Shaping a nanobody against a RinA family phage transcriptional regulator

The nanobody covers a mostly helical surface of its target, a phage transcriptional regulator of the RinA family. An exposed tryptophan and several methionine and aliphatic side chains lie among polar and charged groups there.

Target sequence: MTIKEIEEQLKRVKKGNDLIQRLQLKYQSLESGLLAGTNQYQTRVTTSKNNNAENKLLETLELRDKIAKQIQAITSERIEVMEMIDQLDEIEEWLVLTMLYVNNLPLAQIYREMKISKVNVYRIRKQALDHLAGMVNAD

Starting nanobody (VHH): QLQLVESGGGLVQAGGSLRLSCTASGSAYLMGWFRQGPGKEREFVAVINWSGTKTYYVDSVKGRFTISRDNAKNTLYLQMNSLKSEDTAVYYCAAIDFVGSGYFYWGKGTRVTVSS

In silico complex, binder last:
């Protein structure tokens, strides 16, 4: 992988931290609707048009399953990034990438908590990317 | 939802030692210790990765504190040696999960008091 490809993967994982929460809420909303719809479907089975209700139930199940696959894909890429970052030998490089991308801490908190200047955070990040690109190419 | 419970705090004289423990309700990816001294903001102390092969410490505790974890017990440790009055604080266990919430889970803390 190139440095650019590694950066894009890290950015996707960072963005995925926010997206996964929205997807989990949507998944739960669809689950609640399925429970409500199942109860309504059961009470109306003898008197209603089952084709329209059944089609809407199937569409809801399909959307739920699509969202579950999206959550799984985000989670899988997050684990790949965690394993890649864990290969770094330099402790500060590992910590900076973990805090920036996996933990998704705001930059100001990283500066304060680690007592590392903004310039040093960007420098360490760049060194980490160079080292990761070197490891992938050596394989 | 990870739940974290700390233990092992207490009163100790300067130069003494304590061992803190933190038990998690499930597996955590990153685990660490933070502390909040009287009238101060919470500050980072130490962090350890899943495998226990990478650790990082704030400069003020390097060489005195050792972080470790036992994944079979879902337990995090902090061995604190050569304690100073500056180490007096409430110590908090912190963790992130594998799911990628982007958020630290926090314990309620355990108090460490270092007397002169």

All structures and outcomes here are computed rather than measured, so read every effect on binding as a prediction. Numbering runs sequentially along each chain, without an antibody scheme. Target residues are always marked as such; the others belong to the nanobody, whose binding loops are CDR1, CDR2 and CDR3.

At the start, Y29 hydrogen bonds to target D86, while L30, N49 and K54 gather around target W94. Y56 rests on target I91, L95 and M114, and I96 and F104 meet target N103. Each round edits the current lead, the best design so far, beginning with this one.

Round 1. What does N49F/G102E do, in CDR2 and CDR3?

Result: The variant ranks far worse and is dropped. N49 lies against target W94 in the current lead, and G102 grazes target N17 and V102 to N104. The variant cannot be placed reliably, so no new contacts explain the loss, though either larger side chain might be hard to fit.

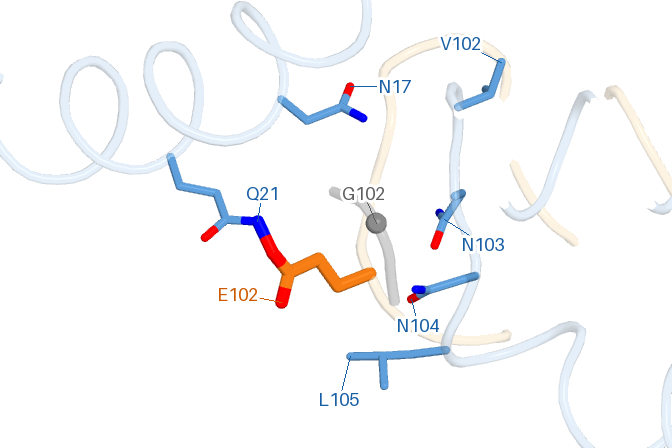
G102E near target N17, V102, N103 and N104, with the old side chain gray, the new one orange and target residues blue. Throughout, dashed lines are the polar contacts of just the one model drawn; only those that persist from model to model count as bonds in the text.

Round 2. How does the CDR3 pair I96V/S101N fare?

Result: Predicted affinity rises, and this becomes the current lead. Valine, one carbon smaller, eases off target N103 and only brushes it and target R78. N101 adds target I20 to its light contacts with target N17 and Q21. Hydrogen bonds appear elsewhere, from N49 to target D86 and from the D97 backbone to target R78. The benefit may therefore come from better seating of the loops, though neither edit can be credited alone.

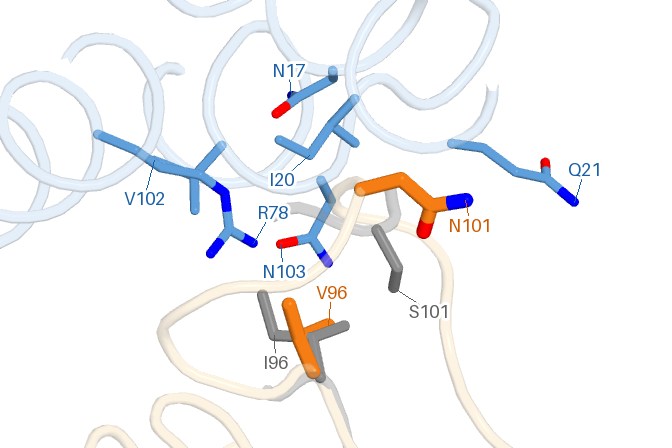
I96V/S101N with target N17, I20, Q21, R78 and N103.

Round 3. What follows from K54F/Y56F, at the end of CDR2?

Result: The pair is predicted to be very harmful and is discarded. K54 lies along target D86, I91 and W94 and donates a hydrogen bond to the backbone of target L88. Phenylalanine still packs in this region but has no side-chain donor. F56 leaves target L95 for target I110, E113 and M114, the nanobody shifts, and Y29 loses its bond to target D86. The new nonpolar contacts seem a poor exchange for those polar anchors.

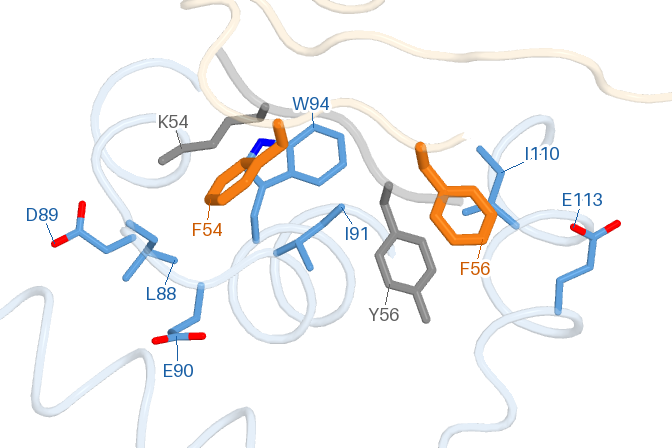
K54F/Y56F with target L88, I91, W94, I110 and E113.

Round 4. What happens with V96Y/G102L in CDR3?

Result: By the model, this variant is much less likely to bind, so the current lead stays. Light contacts become firm ones: Y96 presses on target M82, V102 and N103, and L102 on target N17 and R78. Yet the nanobody moves, and Y29 gives up its bond to target D86 and its packing on target V102. The added bulk may push the interface out of register.

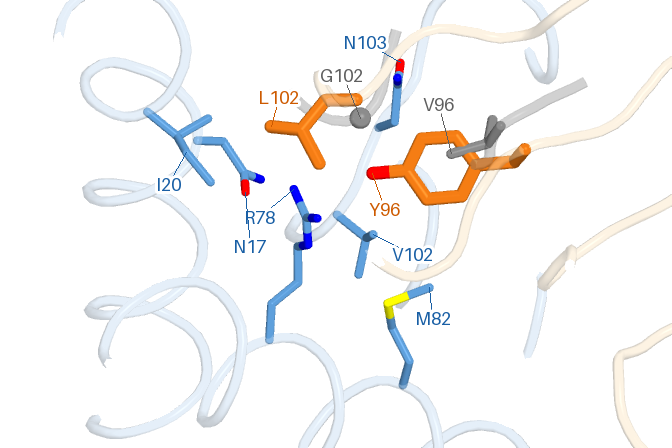
V96Y/G102L among target N17, R78, M82, V102 and N103.

Round 5. How does N49I/Y56F, at either end of CDR2, compare?

Result: It ranks far worse and is set aside. Isoleucine keeps the contact with target W94 but cannot make asparagine's hydrogen bond to target D86. F56, lacking the tyrosine hydroxyl, loses target L95 and scarcely reaches target I91. Either loss could matter.

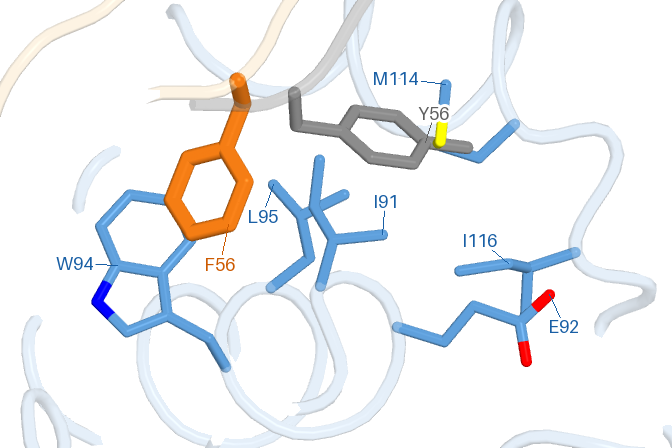
Y56F beside target I91, W94, L95 and M114.

Round 6. What is the effect of F98Y/Y103R in CDR3?

Result: Predicted affinity falls, and neither edit is kept. Position 98 still bonds to target R78 through its backbone, which needs no hydroxyl on the ring. Position 103 trades faint contacts with target D18, N103 and N104 for one with target L105. Despite gains elsewhere, the bonds from Y29 to target D86 and from D97 to target R78 disappear, which may account for the decline.

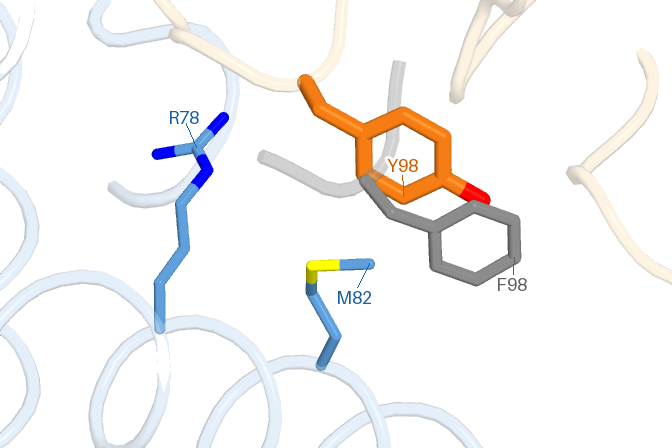
F98Y with target R78 and M82.

Round 7. What comes of D97E/F104W, on opposite sides of CDR3?

Result: The design ranks better, and both edits join the current lead. E97 preserves the negative charge and the backbone bond to target R78. Where F104 rests on target L105, the larger tryptophan lies against target M99 and N103. Its broad ring plausibly suits the flexible methionine and the flat amide, but its contribution is not separated from that of E97.

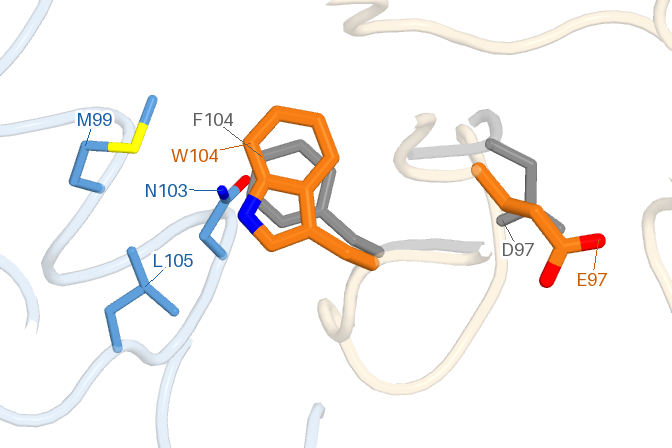
D97E/F104W with target M99, N103 and L105.

Round 8. How does the model judge T55I/V99T, in CDR2 and CDR3?

Result: The pair is predicted to be harmless, with no gain, and the current lead stands. Either residue at 55 only skims target I91. Threonine, similar in shape to valine, maintains the packing of position 99 on target T75. Y29 loses contact with target V102 at no evident cost.

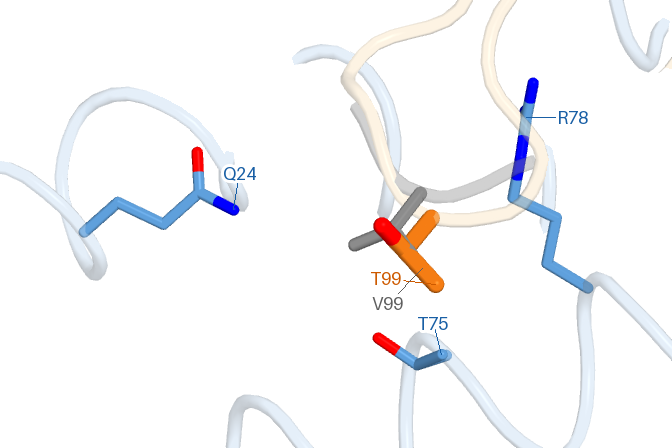
V99T near target Q24, T75 and R78.

Round 9. What about the neighboring CDR3 edits N101D/G102N?

Result: Binding becomes less likely, by the model, and the pair is dropped. Of its light contacts, position 101 retains only target Q21. N102 does more than glycine, hydrogen bonding to target N17 and the backbone of target V102. These contacts do not explain the decline; the new charge or lost glycine flexibility might.

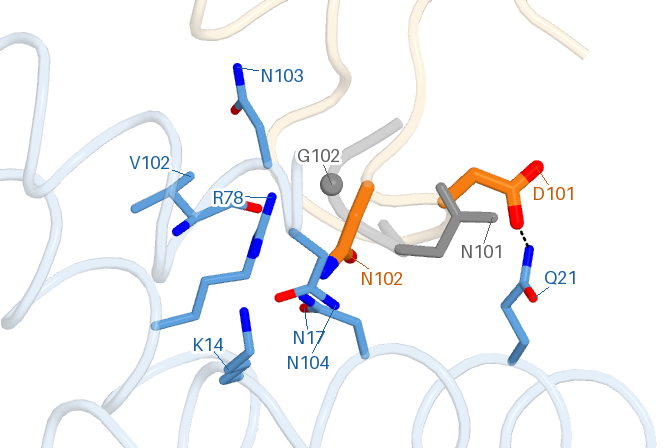
N101D/G102N with target N17, Q21, V102, N103 and N104.

Round 10. Where does Y56H/N101H, beside CDR2 and within CDR3, leave the design?

Result: It ranks worse, leaving the current lead in place. The smaller, more polar ring at 56 holds target L95 but loses target I91, and K54 no longer packs against target D86. H101 makes the same slight contacts as asparagine, so position 56 is the likelier cause.

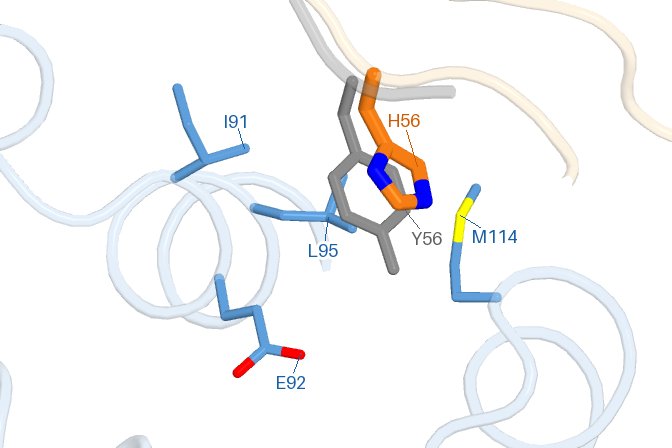
Y56H with target I91, E92, L95 and M114.

Round 11. What if the pair is K54T/N101H?

Result: Predicted affinity falls steeply, and the edits are rejected. Threonine still touches target W94, but it loses lysine's packing on target D86 and I91 and the bond to the target L88 backbone. H101 settles against target Q21. As in round 3, the loss suggests that position 54 benefits from a long carbon chain ending in a hydrogen bond donor.

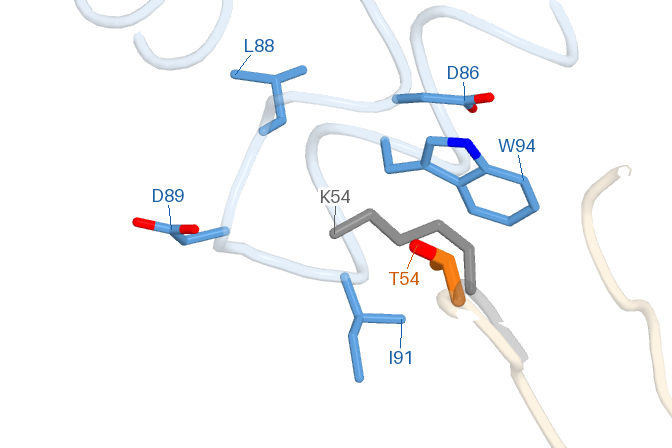
K54T with target D86, L88, I91 and W94.

Round 12. How does V99T/N101S in CDR3 turn out?

Result: The ranking is about level, so the current lead is retained. T99 again sits on target T75, and serine replaces several glancing contacts with closer packing on target N17. Both positions appear to tolerate small polar side chains.

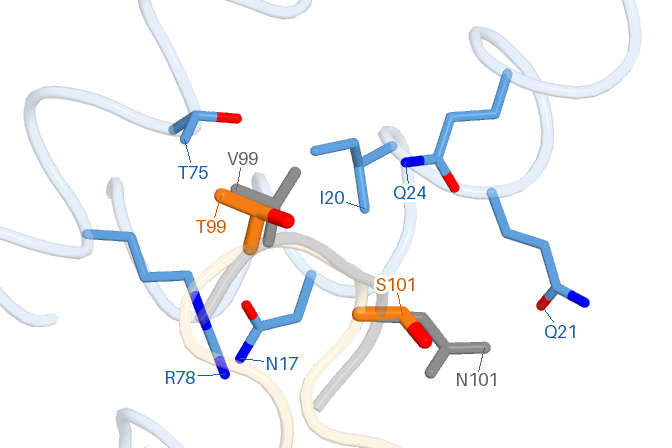
V99T/N101S with target N17, I20, Q21 and T75.

Round 13. What does F98L/G102P do in the same loop?

Result: It is predicted to be harmful and is not carried forward. L98 gains packing on target M82 and P102 on target N17, but the backbones of both 97 and 98 lose their bonds to target R78. Proline restricts the backbone far more than glycine and may reshape the loop, although leucine could also contribute.

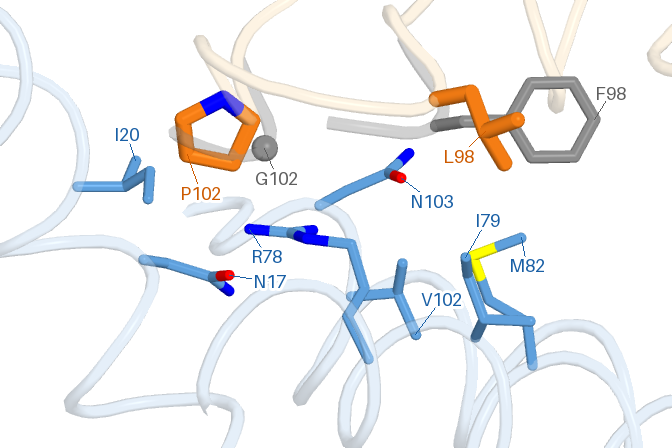
F98L/G102P with target N17, R78, M82 and N103.

Round 14. What is the outcome of Y29L/G102W, in CDR1 and CDR3?

Result: The variant is far less likely to bind, by the model, and is discarded. In the current lead, Y29 lies against target M82, D86 and V102. Leucine cannot supply its hydrogen bond, and tryptophan puts the largest side chain where there was none. With no dependable placement for the variant, these explanations remain guesses.

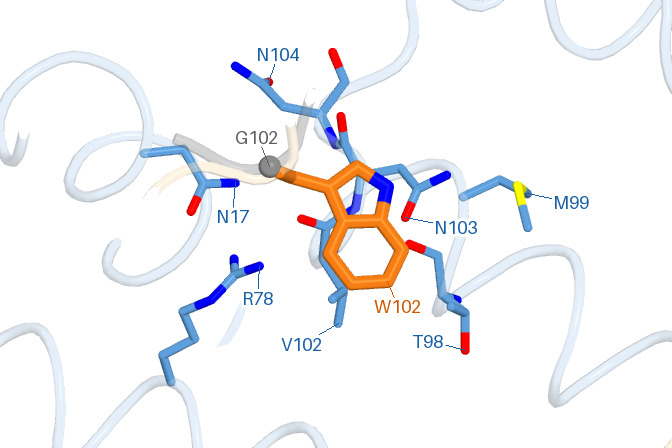
G102W laid onto the earlier design's pose, with target N17, R78, V102 and N103.

Round 15. How do the adjacent CDR1 edits Y29W/L30Y perform?

Result: They rank far worse, and the current lead holds. W29 moves onto target I79 and E83, staying on target M82 but losing the bond to target D86. Y30 takes over that bond and keeps target W94, while leaving target T98. The nanobody shifts, and both N49 and K54 come off target W94. The larger rings appear to displace CDR2, and a new salt bridge from K54 to target D89 does not compensate.

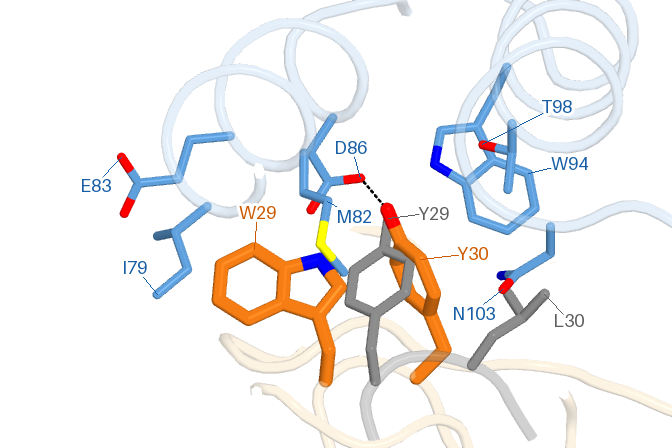
Y29W/L30Y with target I79, M82, E83, D86 and W94.

Round 16. What happens when Y56H is combined with a CDR3 edit, as Y56H/V96L?

Result: A large fall in predicted affinity rules the pair out. This time H56 keeps both target I91 and L95, while leucine reaches beyond valine to press on target N103 and L105. Elsewhere, Y29 loses its hold on target D86, and L30 leaves target T98. As in round 4, extra bulk at 96 may disturb CDR1, though histidine may share the blame.

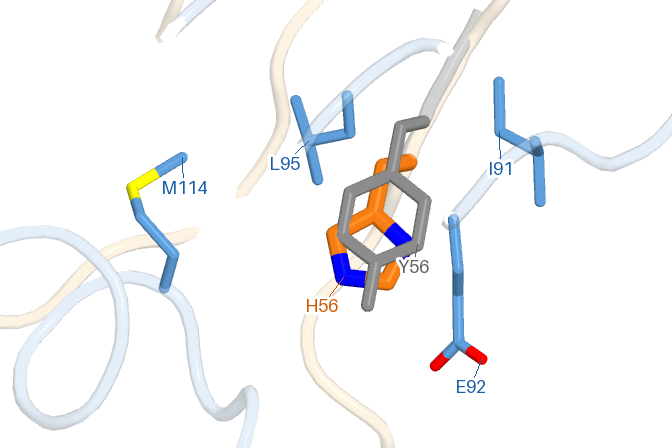
Y56H near target I91, E92, L95 and M114.

Round 17. What does V96T/N101P bring to CDR3?

Result: The variant ranks worse and is not adopted. T96 brushes only target N103, P101 rests on target Q21, and Y103 gains a hydrogen bond to that glutamine. However, E97 loses its backbone bond to target R78 and Y29 its packing on target D86. Added polarity at 96 or stiffness at 101 may alter how the loop sits.

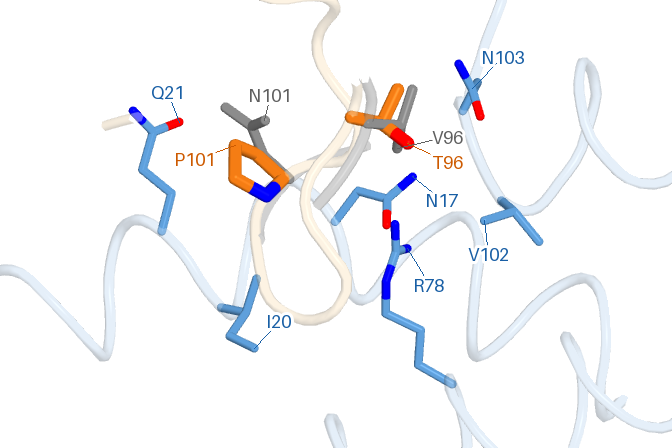
V96T/N101P with target N17, Q21, R78 and N103.

The best design overall comes from round 7 and carries I96V/D97E/S101N/F104W, all in CDR3. It ranks far better than the start, and its interface is predicted with moderate confidence.

Final nanobody: QLQLVESGGGLVQAGGSLRLSCTASGSAYLMGWFRQGPGKEREFVAVINWSGTKTYYVDSVKGRFTISRDNAKNTLYLQMNSLKSEDTAVYYCAAVEFVGNGYWYWGKGTRVTVSS

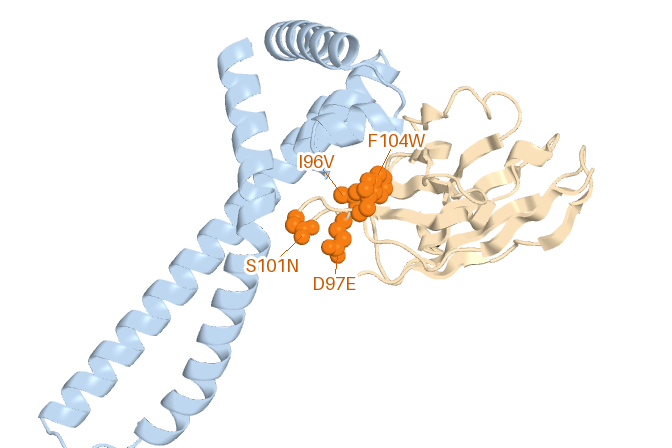
The whole final complex, with the target pale blue, the nanobody pale orange and the side chains that differ from the start as orange spheres.

What does this target want from a binder? The predictions favor packing around target W94, held by hydrogen bonds nearby. Tyrosine at 29 and asparagine at 49 bond to target D86, and lysine at 54 reaches the target L88 backbone. Leucine at 30 covers target W94 and T98, and tyrosine at 56 covers target I91 and L95. From the framework, F44 meets target M114 and E41 forms a salt bridge with target R112.

In CDR3, the predictions favor a compact valine at 96, backbones at 97 and 98 placed to bond with target R78, glycine at 102, and tryptophan at 104 together with glutamate at 97. Position 99 accepts valine or threonine, and 101 asparagine or serine. They disfavor added bulk at 96 or in CDR1, proline in CDR3, and the replacements tried for Y29, N49, K54, Y56 and G102. Because edits come in pairs, these preferences are inferences, but extra contacts repeatedly fail to make up for lost hydrogen bonds to target D86, L88 or R78.